Client: My target is a toxin with this sequence: MGFEWDENKRQKNLQRHGIDFESAKEIWQGTVLEVPSHHSDPGEERILAVGQIEGRFITVVFTFRGNNRRIISARAARQNEKENYQKEVG

My starting binder is this nanobody: EVQLVESGGGLVQPGGSLTLSCAASGFTISGNYMAWYRQAPGKKRELVAGIFPSGYTAYMDSVKGRFTISRDNAKNSVYLQMNSLRAEDTAVYYCAASRLLRGGSDPGRIYWGQGTLVTVSS

Co-folded model of the target and the binder:
Amino acid sequence: MGFEWDENKRQKNLQRHGIDFESAKEIWQGTVLEVPSHHSDPGEERILAVGQIEGRFITVVFTFRGNNRRIISARAARQNEKENYQKEVG
Amino acid sequence: EVQLVESGGGLVQPGGSLTLSCAASGFTISGNYMAWYRQAPGKKRELVAGIFPSGYTAYMDSVKGRFTISRDNAKNSVYLQMNSLRAEDTAVYYCAASRLLRGGSDPGRIYWGQGTLVTVSS
Repeated sequence: MGFEWDENKRQKNLQRHGIDFESAKEIWQGTVLEVPSHHSDPGEERILAVGQIEGRFITVVFTFRGNNRRIISARAARQNEKENYQKEVG
Repeated sequence: EVQLVESGGGLVQPGGSLTLSCAASGFTISGNYMAWYRQAPGKKRELVAGIFPSGYTAYMDSVKGRFTISRDNAKNSVYLQMNSLRAEDTAVYYCAASRLLRGGSDPGRIYWGQGTLVTVSS
């Protein structure tokens, strides 16, 4: 599965959160916990993916576009997201 | 082919109870995230309750203490016990399943049932 994104959103996300979408892909080199967002419609589904980059917990929000994950945002994981990941993954 | 089949919806009076069931086929629910969502007319689907492989459960605030999600891995089924029902609980309820990924190559995917209608009315 590949990755894609809007370049303007990548620039804004880097400015706001300090996380480049190019680097955010790295969470999928390890164990990732993916759950649907709290508000989710078929065909517009957003997925919250929690993983790690060099020990830092990162939450990536994406949608499926064909065979790609289209990254929408990437940010530091919230405390409850880290705790849930640790409980499920160890 | 993955199928999630909901049942148990119907018409109930405020204060009543219903149990929703979701039977899965083509997909083993153990080891995976299972959830109930609901959608009222003109609204987006919203998470009602979720259950993780560890047994950890999460609920939307307005249903805490009234609804209970549970799973039966032997029957490959997930349940939503709904008590003290209110008119605002009227919606189509959907079972959802999501694989918990381990490593990077497997595509994540959300599976949805067809929905079961719950109507809470006097």

Where do they meet?

Consultant: The site centres on the target's L33–P36 strand and the loop after it, with helix residue E88 alongside. The nanobody uses all three CDRs and part of its framework. Numbering is sequential along each chain, with no antibody scheme. Every structure and binding effect here comes from a model's predictions, not from measurement.

Client: Would swapping the starting design for the F52->L candidate improve our hit?

Consultant: No, it's a predicted setback. In CDR2, F52 rests against target V35 and E88. Leucine keeps E88 and reaches target N84 but loses V35, suggesting that an aromatic ring spans this patch better.

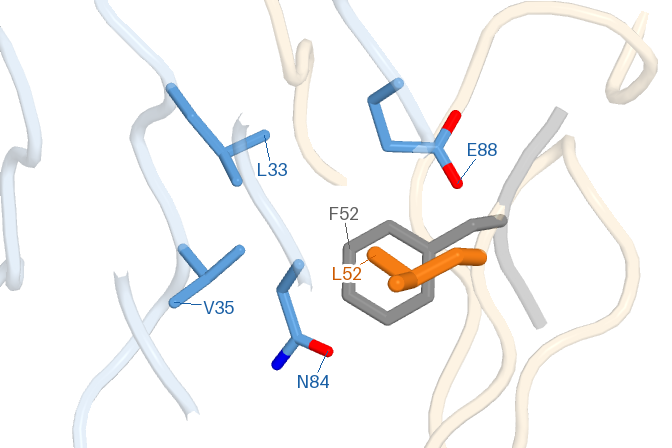
F52->L near target L33, V35, N84 and E88, with the old side chain gray, the new one orange and target residues blue. These views use one predicted model apiece and draw its polar contacts as dashes; some don't hold up in repeat predictions, and the text doesn't count them.

Client: Which way does affinity move with F52->E, G103->N and I110->T?

Consultant: Sharply downward, by prediction, and no reliable pose emerges. In the parent, our best design so far, CDR3's G103 bonds to the backbone of target G30, while binder F52 and I110 cover partly hydrophobic patches. Polar replacements may suit those poorly, but the three effects can't be separated.

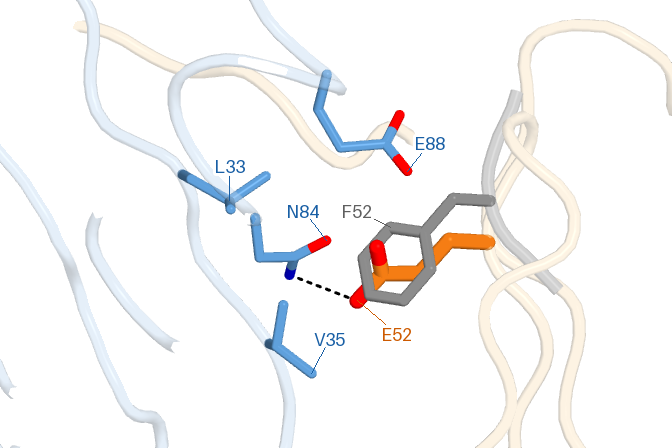
F52->E near target L33, V35, N84 and E88.

Client: What happens to binding with S54->E?

Consultant: It is predicted to deteriorate. CDR2's S54 hydrogen-bonds to target E88 through both backbone and side chain. The candidate's placement is uncertain, but glutamate removes the hydroxyl and plausibly repels E88.

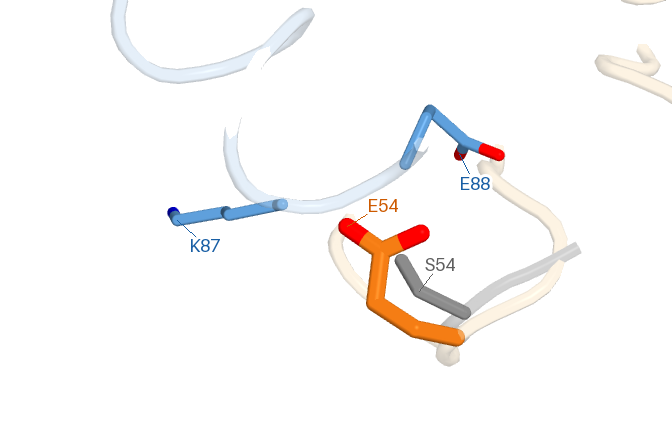
S54->E near target K87 and E88.

Client: Does F52->Y make this a weaker binder?

Consultant: Not weaker, just about equivalent in the model, so the parent stays. Tyrosine keeps the contacts with target V35 and E88, which fits a preference for a ring. Elsewhere, binder G104 loses its backbone bond to target W28 at no evident cost.

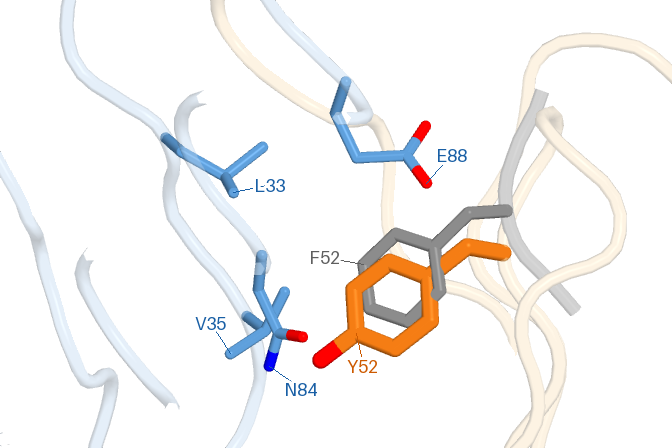
F52->Y near target L33, V35, N84 and E88.

Client: Give me a call on R102->N: keep, cut or indifferent?

Consultant: Keep; predicted binding improves, and this becomes the parent. The CDR3 arginine only grazes target T31 and E88. Asparagine lies against target E34, hydrogen-bonds to it, and pairs backbones with target V32, so a short polar group seems to fit this strand. Binder G104 also trades target W28 for R69, and binder P107 gains target F64 and N67.

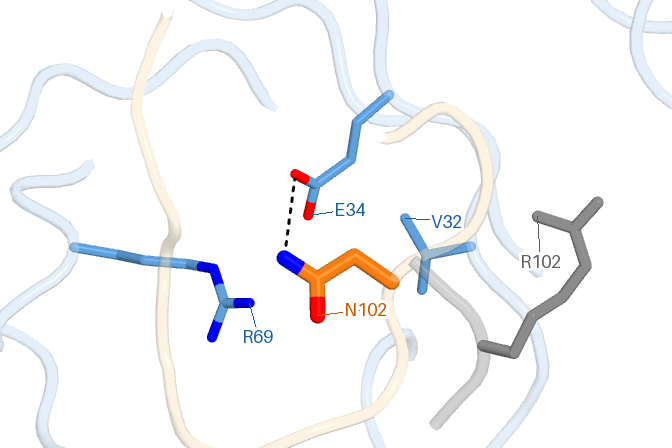
R102->N near target V32, E34 and R69, with the old binder laid onto the new pose.

Client: Would replacing that parent with a candidate adding Y33->F, A58->S and G104->P improve our hit?

Consultant: Yes, a predicted improvement, and all three carry forward. CDR1's F33 touches target V35 and P36 as tyrosine does, and CDR2's position 58 makes no lasting contact either way. CDR3's P104 retains the backbone bond to target R69. Binder G103 gains one too, while binder N102 loses its bond to target V32. Proline may steady the loop, but no single mutation can take the credit.

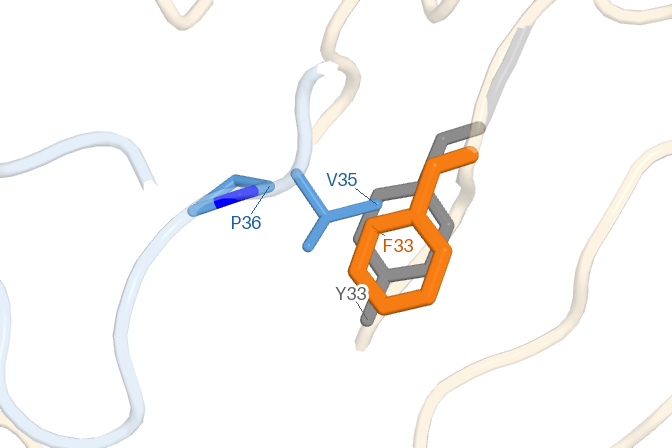
Y33->F near target V35 and P36.

Client: Where does affinity go with L100->F, S105->W and R109->K, all in CDR3?

Consultant: Steeply downward in the model. Binder L100 contacts target L33 and E88 and pairs backbones with E34; phenylalanine keeps only L33. Tryptophan loses serine's contact with target M1, and lysine loses arginine's faint touch on target F64. Binder N102 and G103 also lose their hydrogen bonds. Extra bulk may unseat the loop, though the responsible mutation is unclear.

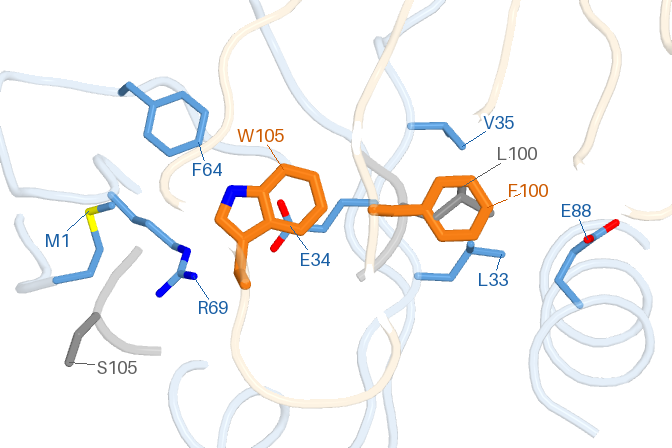
L100->F and S105->W with target M1, L33, E34, F64, R69 and E88.

Client: What happens when the binder carries N102->L?

Consultant: Predicted binding deteriorates badly. Leucine is similar in size, but its side chain cannot hydrogen-bond to target E34, and it merely brushes target T31 and V32. Binder G103 and P104 also let go of target R69, suggesting that asparagine anchors this whole stretch.

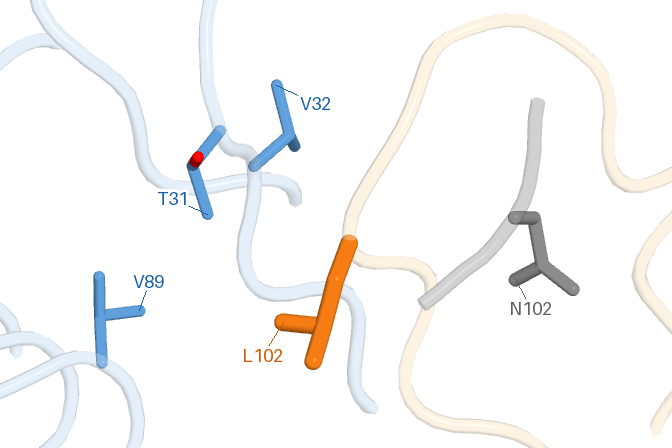
N102->L near target T31, V32 and V89, with the old binder laid onto the new pose.

Client: I wonder whether L101->V makes a weaker binder.

Consultant: Yes, a far weaker one, by prediction. CDR3's L101 leans on target L33, whereas valine contacts target E34 and bonds to the V32 backbone. The pose shifts, and despite some new contacts, framework Y37 and R45 lose hydrogen bonds to target S37 and D41. That disturbance may outweigh the gains.

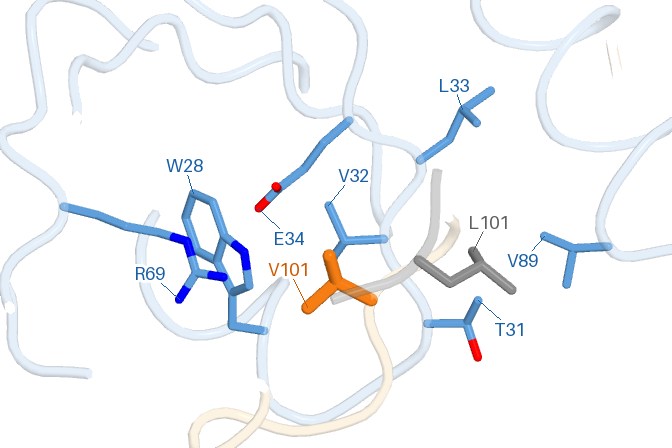
L101->V near target T31, V32, L33 and E34.

Client: Keep, cut or indifferent on P107->R?

Consultant: Cut; computed binding worsens greatly. This CDR3 proline nestles against target F64, N67 and R69. Arginine instead touches target M1 and hydrogen-bonds to N67. Binder L101 and N102 gain contacts, but G103 and P104 lose their bonds to target R69. The compact ring probably helps shape the loop.

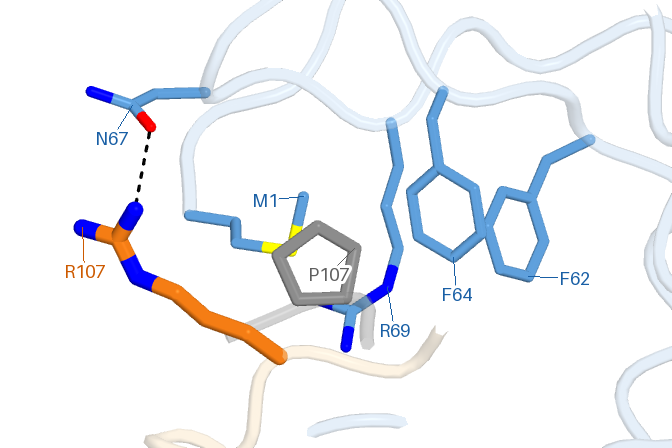
P107->R near target M1, F64, N67 and R69.

Client: Would trading the parent for the P53->R candidate help?

Consultant: No, it's a large predicted setback. CDR2's P53 hardly reaches target E88, while arginine makes hydrogen bonds and a salt bridge with it, so the local contacts don't explain the result. Losses elsewhere might: binder Y37, L100 and P104 give up contacts with target S40, E88 and R69, respectively.

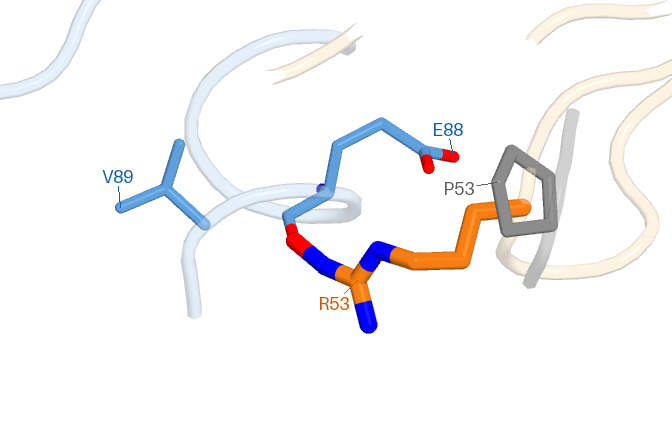
P53->R near target E88 and V89.

Client: Which direction does affinity take with F33->Y, P53->I and N102->R?

Consultant: Far downward, the model says. Binder Y33 keeps target V35 but loses P36, binder I53 engages target E88, and binder R102 leaves target E34 to skim G30 and T31. The pose moves, rearranging framework contacts and separating binder F52 from target V35. Undoing the helpful asparagine probably contributes, but it isn't isolated here.

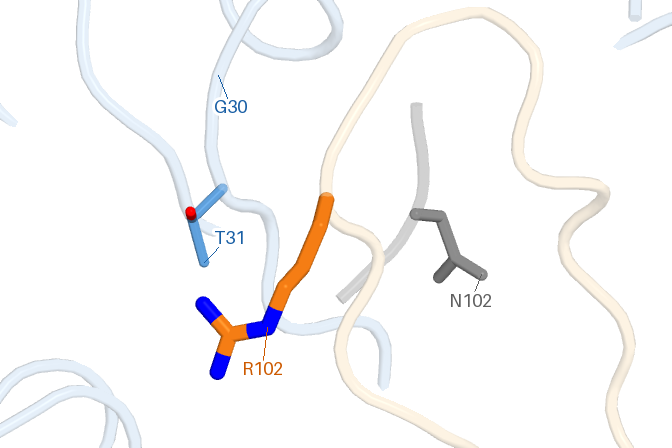
N102->R near target G30 and T31, with the old binder laid onto the new pose.

Client: What becomes of binding with I110->N?

Consultant: It is expected to deteriorate severely. CDR3's I110 sits against target P36, E45 and I47, and with asparagine the model cannot settle on a pose. A polar amide is probably a poor partner for those proline and isoleucine surfaces.

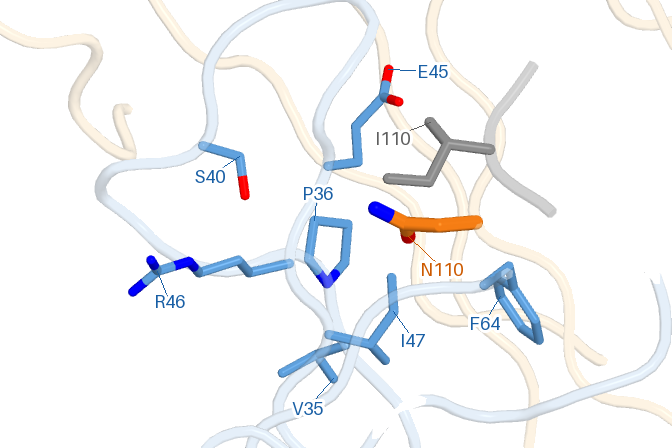
I110->N near target P36, E45 and I47.

Client: Is the binder weaker with L100->V?

Consultant: Not weaker; predicted stronger, in fact, and this is the new parent. Valine keeps the contact with target L33 and the backbone pairing with E34, dropping only E88. The contacts don't explain the gain, though beta-branched valine favors an extended backbone, which may suit pairing with a strand.

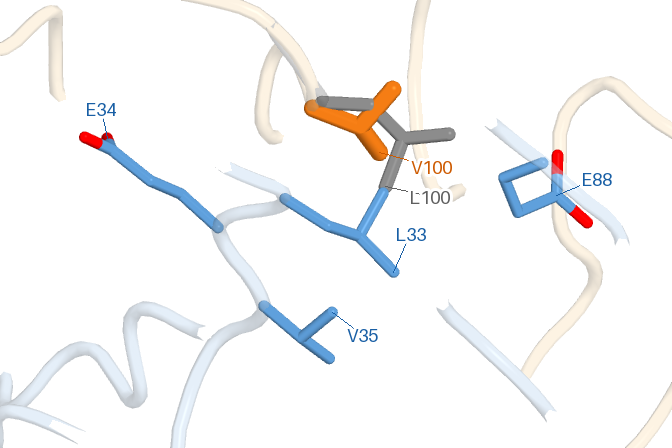
L100->V near target L33, E34, V35 and E88.

Client: What's your call on F52->K, S105->Q and R109->W?

Consultant: Cut; modelled binding is much worse, with no dependable pose. In the parent, F52 covers target V35, N84 and E88, while binder S105 and R109 scarcely meet the target. Losing the ring is a reasonable suspect, but the two CDR3 mutations could also matter.

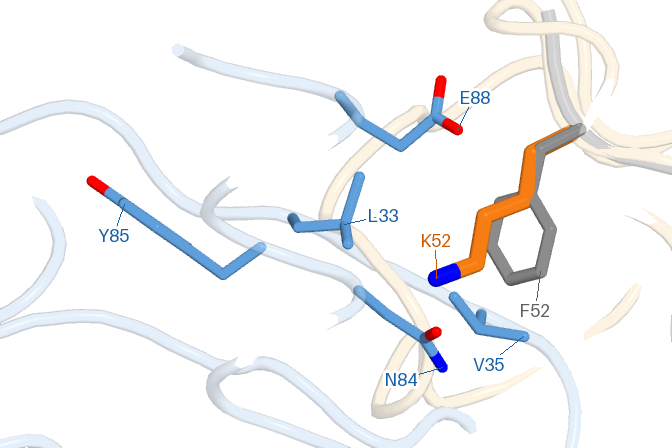
F52->K near target V35, N84 and E88, with the candidate laid onto the parent's pose.

Client: Would swapping the parent for the L101->I candidate improve our hit?

Consultant: No, it's predicted to be a lateral change, so the parent stays. The side chain's contact moves from target L33 to T31. Isoleucine is beta-branched like valine, so valine's trouble here may lie in its smaller size.

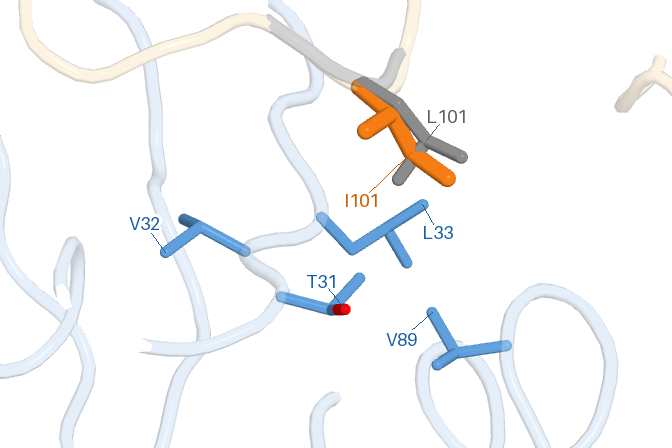
L101->I near target T31, V32, L33 and V89.

Client: Which design is best overall?

Consultant: The one carrying Y33->F, A58->S, L100->V, R102->N and G104->P. It is predicted to bind far better than the start, with a confidently modelled interface. Its sequence is: EVQLVESGGGLVQPGGSLTLSCAASGFTISGNFMAWYRQAPGKKRELVAGIFPSGYTSYMDSVKGRFTISRDNAKNSVYLQMNSLRAEDTAVYYCAASRVLNGPSDPGRIYWGQGTLVTVSS

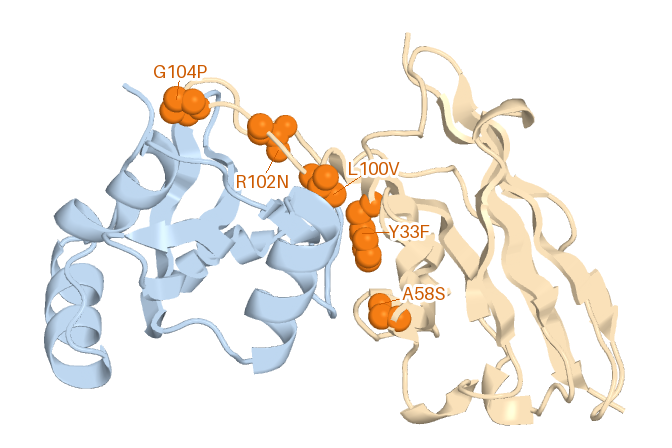
The whole final complex, with the target pale blue, the binder pale orange and side chains that differ from the start as orange spheres.

Client: So what does this target want from a binder?

Consultant: The predictions favor a CDR3 fitted closely to target L33 and E34, with valine at binder position 100, leucine or isoleucine at 101, and a hydrogen-bonding asparagine at 102. Further along, they favor backbone bonds from binder G103 and P104 to target R69, proline at 107, and hydrophobic isoleucine at 110 against target P36 and I47.

In CDR2, they favor an aromatic ring at 52 over target V35, proline at 53, and serine at 54 for target E88. Binder F33 covers target V35 and P36, while framework Y37, R45, L47 and W112 hold the target's S37–E45 loop, although no candidate tests those framework positions.

They disfavor the charged replacements tried in CDR2 and at 107, polar residues at 110, valine at 101, and leucine or arginine at 102. Even a new salt bridge can accompany weaker predicted binding when established contacts elsewhere give way.